# Fitting a helical minibinder to a deazaflavin-dependent oxidoreductase

How does a small protein cover greasy side chains without smothering the polar groups beside them? That is the problem posed by this site on a bacterial nitroreductase family deazaflavin-dependent oxidoreductase, where leucines and a methionine lie among tyrosines, basic residues and loop backbone. All structures and binding verdicts here are computed, not measured.

Target: MADLGFRILGGVHRRVYRLTGGKLGGRLGSMPVLLLTTIGRKSGRPHTQPLTYTQSGDGYAVIASKGGAPQHPLWYLNLRANPLADVTVGRETRKVRARDAQGEERERLWRALADLYPGYDRYAEKTSRQIPVVVFEPAAR

Starting binder: SKLLKIMLKIIEELEKRLDKKIENVQDEDFDLFEVFKMYLEPLKEKIKKADPDNKKEIKELVDEFKEVKAIIEKAIEKVDE

Computed backbone of the complex, before any changes:
Amino acid sequence: MADLGFRILGGVHRRVYRLTGGKLGGRLGSMPVLLLTTIGRKSGRPHTQPLTYTQSGDGYAVIASKGGAPQHPLWYLNLRANPLADVTVGRETRKVRARDAQGEERERLWRALADLYPGYDRYAEKTSRQIPVVVFEPAAR
Amino acid sequence: SKLLKIMLKIIEELEKRLDKKIENVQDEDFDLFEVFKMYLEPLKEKIKKADPDNKKEIKELVDEFKEVKAIIEKAIEKVDE
């Protein structure tokens, strides 16, 4: 059953997060990491994955790089279909609304994230698609 | 030191295992393994720069290495199941 498959996979991510003392959803070494939960655009099921992030106002920003692959990551496509999501940092989960950063905002956030992991610049060189920078703003306040 | 060289070799093998997993996993697991790669890079640099005569620094690196190795290996094993 699809629900059982999700529970097993999602449970591994959450367990690793808790066992690391929040490192994957707070900081992993020098890397700040959050857990993003989106609603699958085809399945309707929640999907949770860790992402490196930077602060953006009262919210967060991430890069939708998928290692420089020519396709967008699935979680980005889910957000295009439904921009409401959950973000977990430490032990706190917040409801957020996703949007793409544009222009100067995109450039600033990209640089902040690439300063954390220079590999993002290498990923941009591998693909012709413009890799999105996604901003998560608090939704239910 | 021999211990530092051993740790670097094991990290390089973990990187290869992660690269292979990234090529073969669904999108949901891709980000997990990519985050692990992002963490291993600075750890590897710390080990390369370590003073082989600084026993306190080496102990701290060994402790960090053991924790990270256990986490990554457990995650790789769970995905293989």

The binder initially lays its second helix across the site, with a little help from its third. Every swap is in the binder, and each design is built on, and compared with, the best design so far.

## Along the second helix

Q: What does L32->W do, in the second helix?

A: Predicted binding is about the same. Tryptophan rests against target H13 and P50, as leucine does, although the binder shifts position. The larger side chain finds no new partner, and we keep leucine.

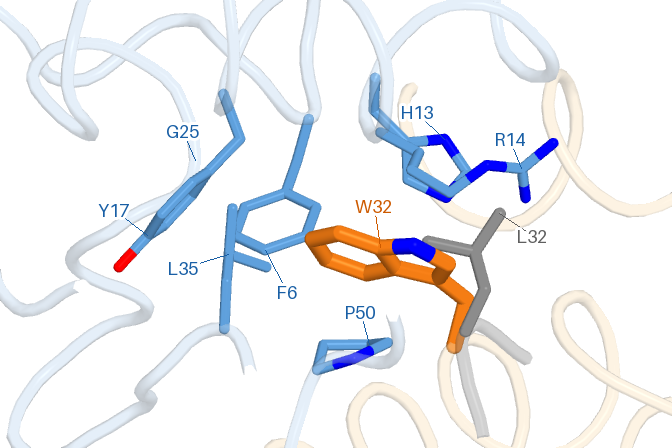
L32->W near target H13 and P50, with the old side chain gray, the new one orange and target residues blue. The close-ups each come from a single predicted structure, whose polar contacts are dashed; a bond that most other predictions lack is treated as absent in the text.

Q: Further along the helix, how does E41->A fare?

A: The calculation has no real preference. Glutamate forms a salt bridge with target R122 and leans on target Y117, while alanine only grazes Y117. That salt bridge appears dispensable, but removing it gains nothing, so E41 stays.

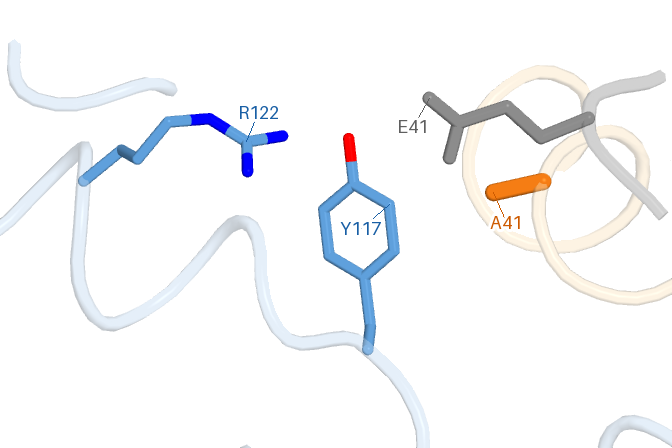
E41->A beside target Y117 and R122.

Q: What about E28->Y + M38->I + I71->W, spanning both helices?

A: This design is less likely to bind, by the model. Originally, binder E28 hydrogen-bonds to target H47, M38 lies against target Y117 and Y120, and I71 meets target T20. The variant has no reliable placement, so we can neither read its contacts nor blame one swap.

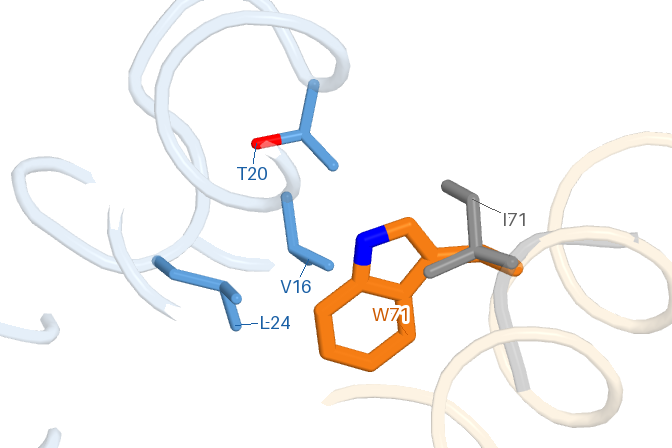
I71->W near target V16, T20 and L24, with the variant overlaid on the earlier design's pose.

Q: And M38->Q alone?

A: Predicted binding is far stronger. Glutamine keeps methionine's contacts with target Y117 and Y120 and adds hydrogen bonds to target T52 and Y120. Binder V35 also picks up target L51. A neutral amide plausibly suits a patch offering both rings and hydroxyls. This becomes the best design so far.

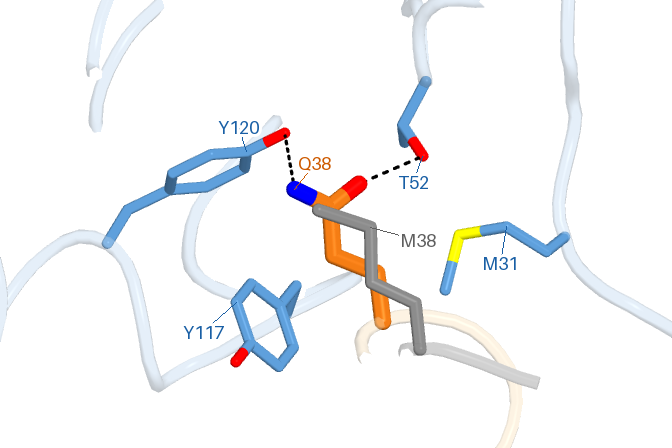
M38->Q among target M31, T52, Y117 and Y120.

## The loop around target L28 and its neighbors

Q: One residue along, what follows from Y39->A?

A: The calculation favors it, and we carry it forward. Tyrosine touches target L28, G29 and M31, and alanine retains L28 and M31. Binder E64 now reaches target G29 and hydrogen-bonds to the S30 backbone, and binder I71 meets target K23, though binder D27 leaves target L74. Removing the ring may let the third helix settle against this loop.

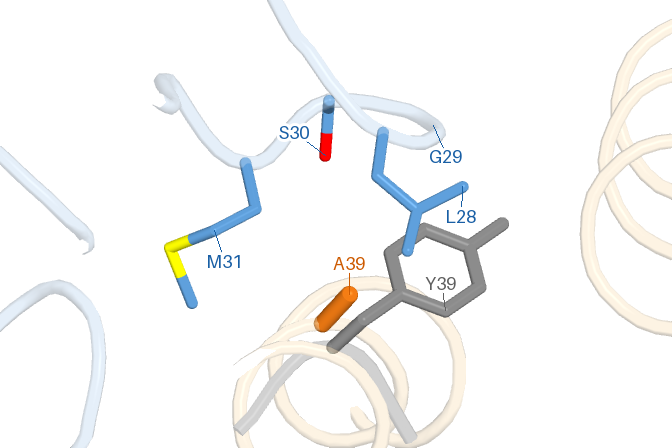
Y39->A beside target L28, G29, S30 and M31.

Q: What happens with A39->G at the same position?

A: Little changes in the prediction. Without the methyl group, contact with target L28 and M31 becomes faint, suggesting that smallness matters more here than that packing. Alanine remains.

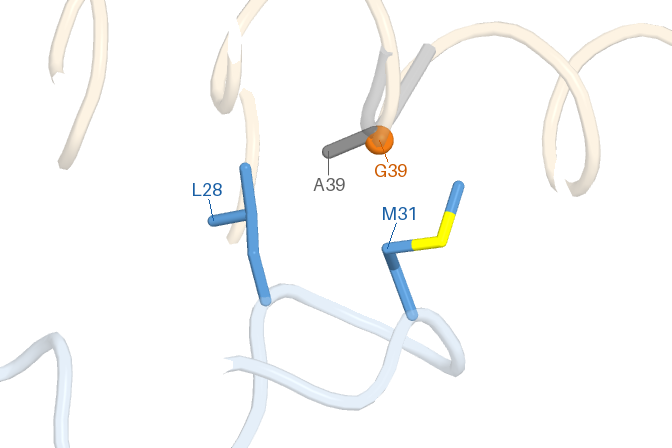
A39->G near target L28 and M31.

Q: In the third helix, what does K74->P do?

A: Predicted binding holds level. Lysine only brushes target L19, and proline has no consistent partner. Elsewhere, binder D27 regains target L74 and binder K78 bonds to the target R18 backbone, while binder E34 and Q38 lose packing on target Y123 and Y120. These changes may offset each other, and lysine stays.

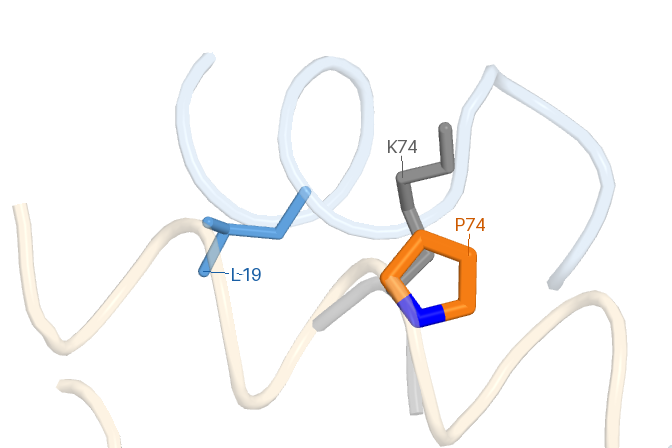
K74->P near target L19.

Q: How does A39->K + K46->R + I71->F compare?

A: It is far less likely to bind, by the model. K39 trades alanine's contacts with target L28 and M31 for target L24, including a backbone hydrogen bond. R46 loses the bond to target S30, and F71 only skims target T20 and L24, where isoleucine sits against T20, K23 and L28. The binder moves, breaking its D29 salt bridge to target R15. Crowding is plausible, but no swap is isolated.

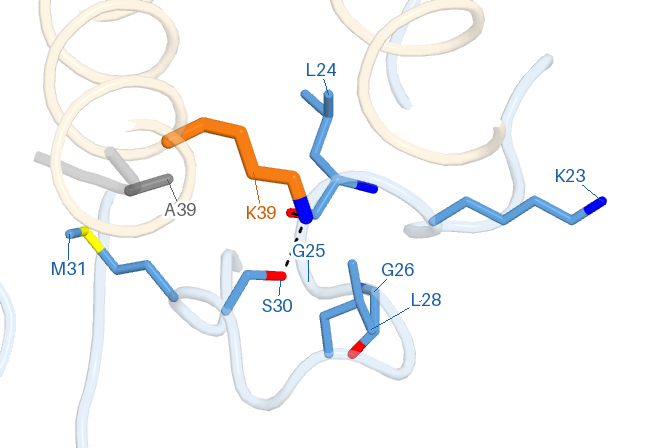
A39->K near target K23, L24, L28 and M31.

## The middle of the interface

Q: Does V35->I change anything?

A: The model rates the two about equally. Isoleucine retains valine's contacts with target V33, P50 and L51 and extends to target L24 and L28. There is apparently room for another carbon, but the added contacts bring no predicted benefit, so we keep valine.

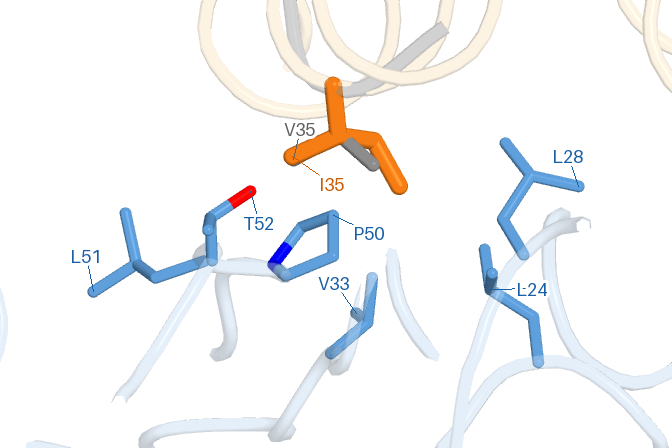
V35->I among target L24, L28, V33, P50 and L51.

Q: What is the effect of Q38->K?

A: Predicted binding is weaker. Lysine still lies against target Y117 and Y120 and bonds to Y120, but it touches target T52 without glutamine's hydrogen bond. Binder E34 and I71 also lose packing on target Y123 and K23. A positive charge may be harder to accommodate here than a neutral side chain.

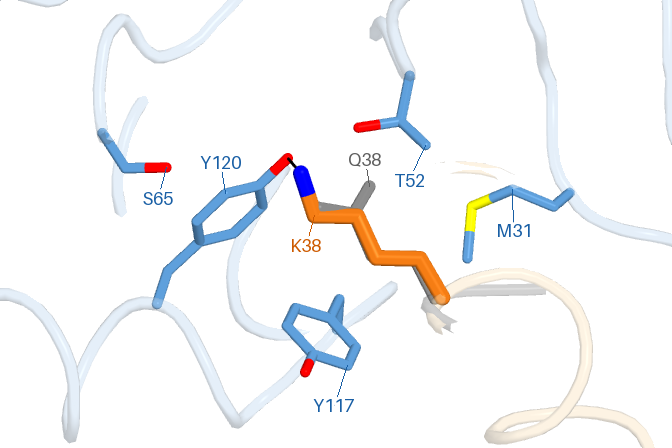
Q38->K among target T52, Y117 and Y120.

Q: What about F36->Y, which adds a hydroxyl?

A: The calculation disfavors it. Phenylalanine contacts target T20 and L28, whereas tyrosine keeps only L28, and binder V68 loses its own contact with L28. The hydroxyl gains no hydrogen bond to the target and probably disturbs a largely nonpolar fit.

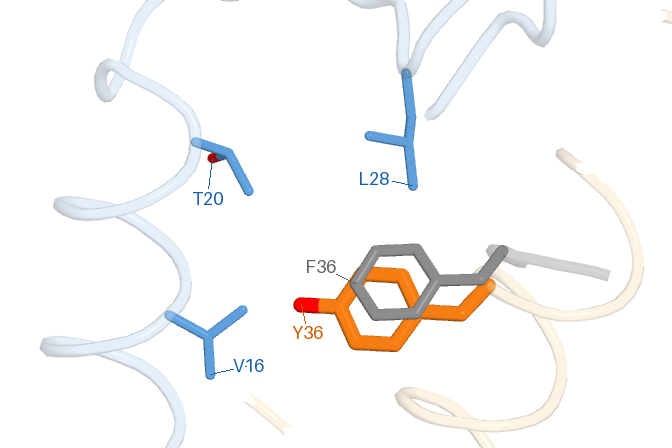
F36->Y near target V16, T20 and L28.

Q: How does A39->R fare by itself?

A: Predicted binding is much weaker. Arginine keeps alanine's partners, target L28 and M31, and adds hydrogen bonds to the target backbone at L24 and L28. But binder E64 loses target G29 and S30, the very contacts that appear when tyrosine gives way to alanine. Together with the glycine and lysine designs, this suggests that a large residue at 39 obstructs the fit around the loop.

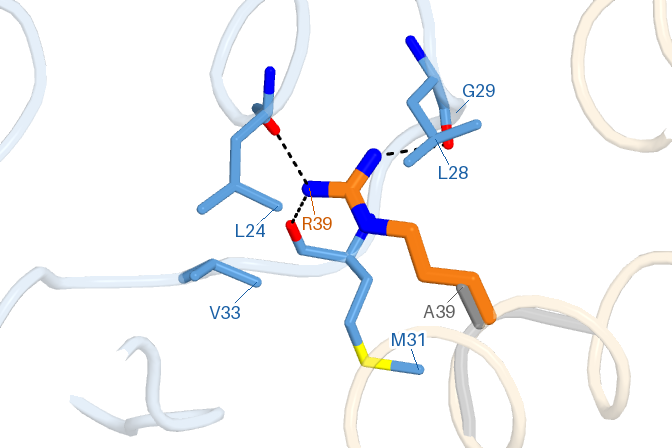
A39->R beside target L24, L28, G29 and M31.

## The rim and the residues around target M31

Q: What comes of D27->N + K37->S + E67->P?

A: This design is less likely to bind, by the model. Binder D27 only grazes target K66, and K37 target Y117 and Y123, while E67 has no steady partner. None of the replacements makes a lasting contact, and binder E34 and Q38 lose packing on target Y123 and Y120. Proline might distort the third helix, but the contacts leave the cause open.

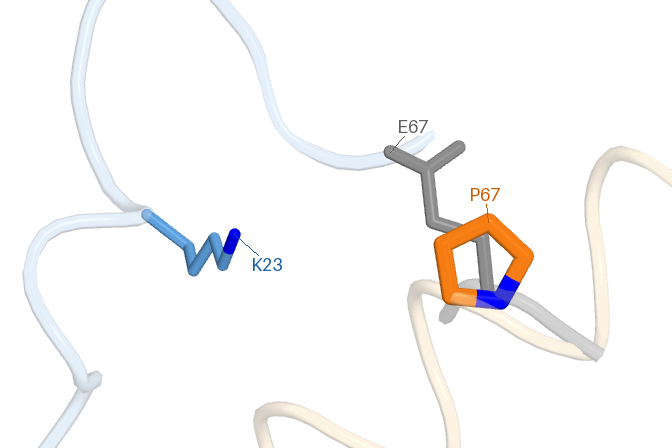
E67->P near target K23.

Q: And Q38->M + P42->N + I71->V?

A: The prediction is roughly unchanged, so none is adopted. Methionine keeps target Y117 and Y120 but gives up both hydrogen bonds. N42 touches target M31 as proline does, and V71 retains target T20, K23 and L28. Given glutamine's earlier advantage, the tie is unexplained by the contacts. The accompanying swaps may compensate, or those bonds may matter less once A39 is present.

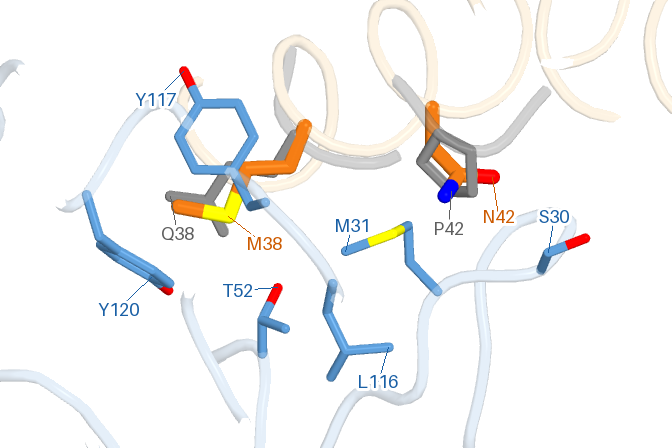
Q38->M + P42->N near target M31, T52, Y117 and Y120.

Q: What does F30->V + P42->E + E64->V do?

A: It is strongly disfavored by the calculation. V30 nearly loses phenylalanine's contact with target K66. V64 meets target L28 instead of G29 and S30, while E42 extends from target M31 to those two residues, hydrogen-bonding to S30. The binder shifts, its V35 leaves target V33 and L51, and its D29 loses target R15. The new bonds apparently cannot make up for this, though no single swap can be blamed.

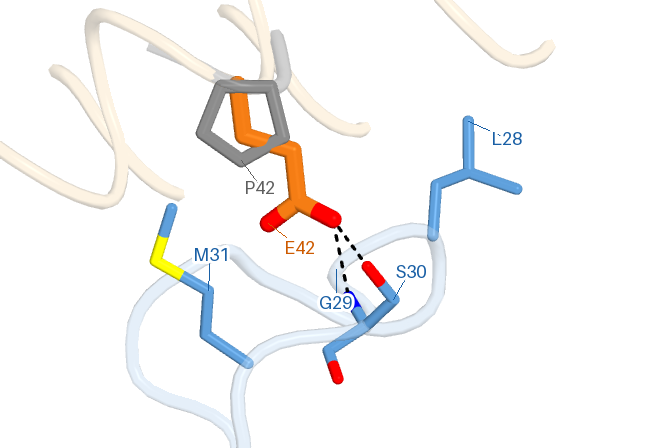
P42->E near target G29, S30 and M31, with the old binder overlaid on the new pose.

Q: How about K37->R, one positive residue for another?

A: Predicted binding stays about where it is. Lysine skims target Y117 and Y123, and arginine skims only Y117. This position seems peripheral, and lysine is retained.

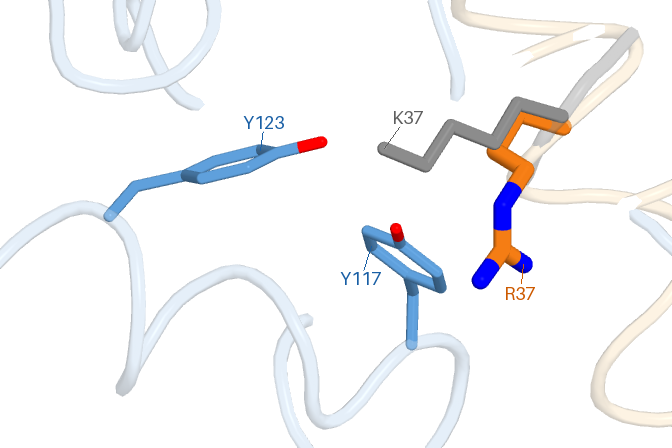
K37->R near target Y117 and Y123.

## The two helices at the edges of the site

Q: What does K74->I bring?

A: The design is about as likely to bind, by the model. Isoleucine, like lysine, hardly reaches target L19. As proline also makes little difference, this position probably contributes little, and we leave it alone.

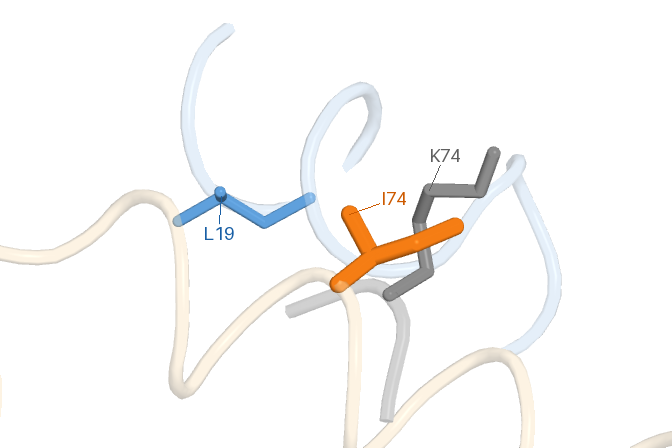
K74->I near target L19.

Q: What results from E34->D + P42->K + A75->S?

A: Predicted binding is stronger, and all three swaps go forward. D34 keeps the hydrogen bond to target Y123 without glutamate's packing, and K42 touches target M31 as proline does. S75 retains alanine's contact with target L19 and adds hydrogen bonds to its backbone, including one from serine's own backbone. Binder V35 loses target V33 and P50, and binder Q38 packs less on target Y120. Anchoring the third helix or removing a helical proline could help, but the credit belongs to the set.

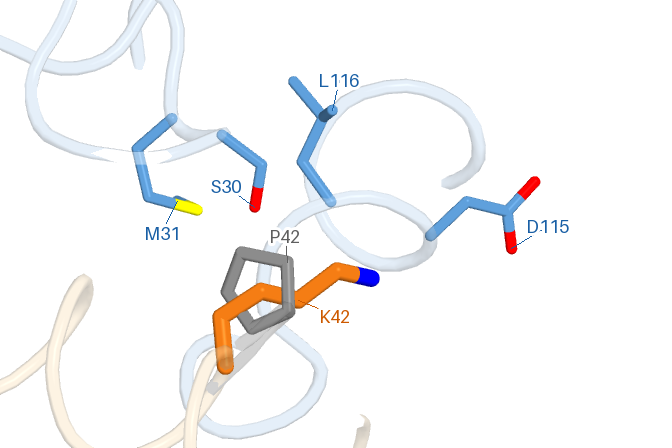
P42->K near target S30, M31, D115 and L116.

Q: What happens with D31->V, early in the second helix?

A: The calculation disfavors it. Aspartate sits against target Q49 and L51, while valine keeps Q49 and trades L51 for target W75. Binder E28 exchanges its salt bridge to target R15 for a hydrogen bond to target H47, and binder L32 loses target T20. Valine may reseat this end of the helix less favorably, so aspartate stays.

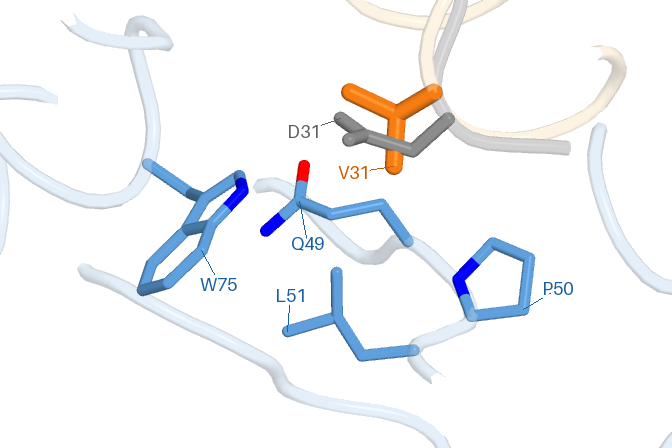
D31->V among target Q49, P50, L51 and W75.

## What this target asks of a binder

The best design overall carries E34->D + M38->Q + Y39->A + P42->K + A75->S. Its modelled interface is confident, and it is predicted to bind far more strongly than the start.

Final binder: SKLLKIMLKIIEELEKRLDKKIENVQDEDFDLFDVFKQALEKLKEKIKKADPDNKKEIKELVDEFKEVKAIIEKSIEKVDE

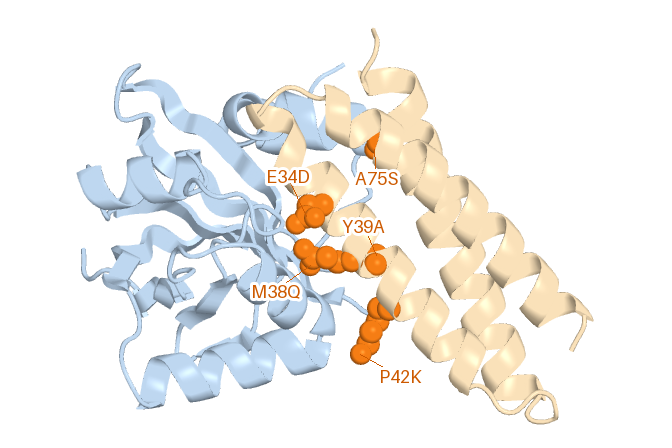
The final complex, with the target pale blue, the binder pale orange and side chains that differ from the start as orange spheres.

The predictions favor a nonpolar center, with binder L32, V35, F36, V68 and I71 covering target L19, T20, L28, P50 and L51. At binder 36 they prefer phenylalanine to tyrosine, and extra bulk at 32 or 35 earns nothing. At 38 they favor glutamine, which can bond to target T52 and Y120, although methionine ties in one combination. At 39 they favor alanine or glycine, apparently leaving room for binder E64 to reach target G29 and S30.

Polar residues complete the favored design. Binder D27, E28 and D29 pair with target K66 and R15, D31 rests on target Q49 and L51, D34 bonds to target Y123, and S75 holds the target L19 backbone. Binder 37, 41 and 74 appear tolerant. The calculations argue against large residues at 39, lysine at 38 and valine at 31, and against counting a new hydrogen bond as a gain before checking what it displaces.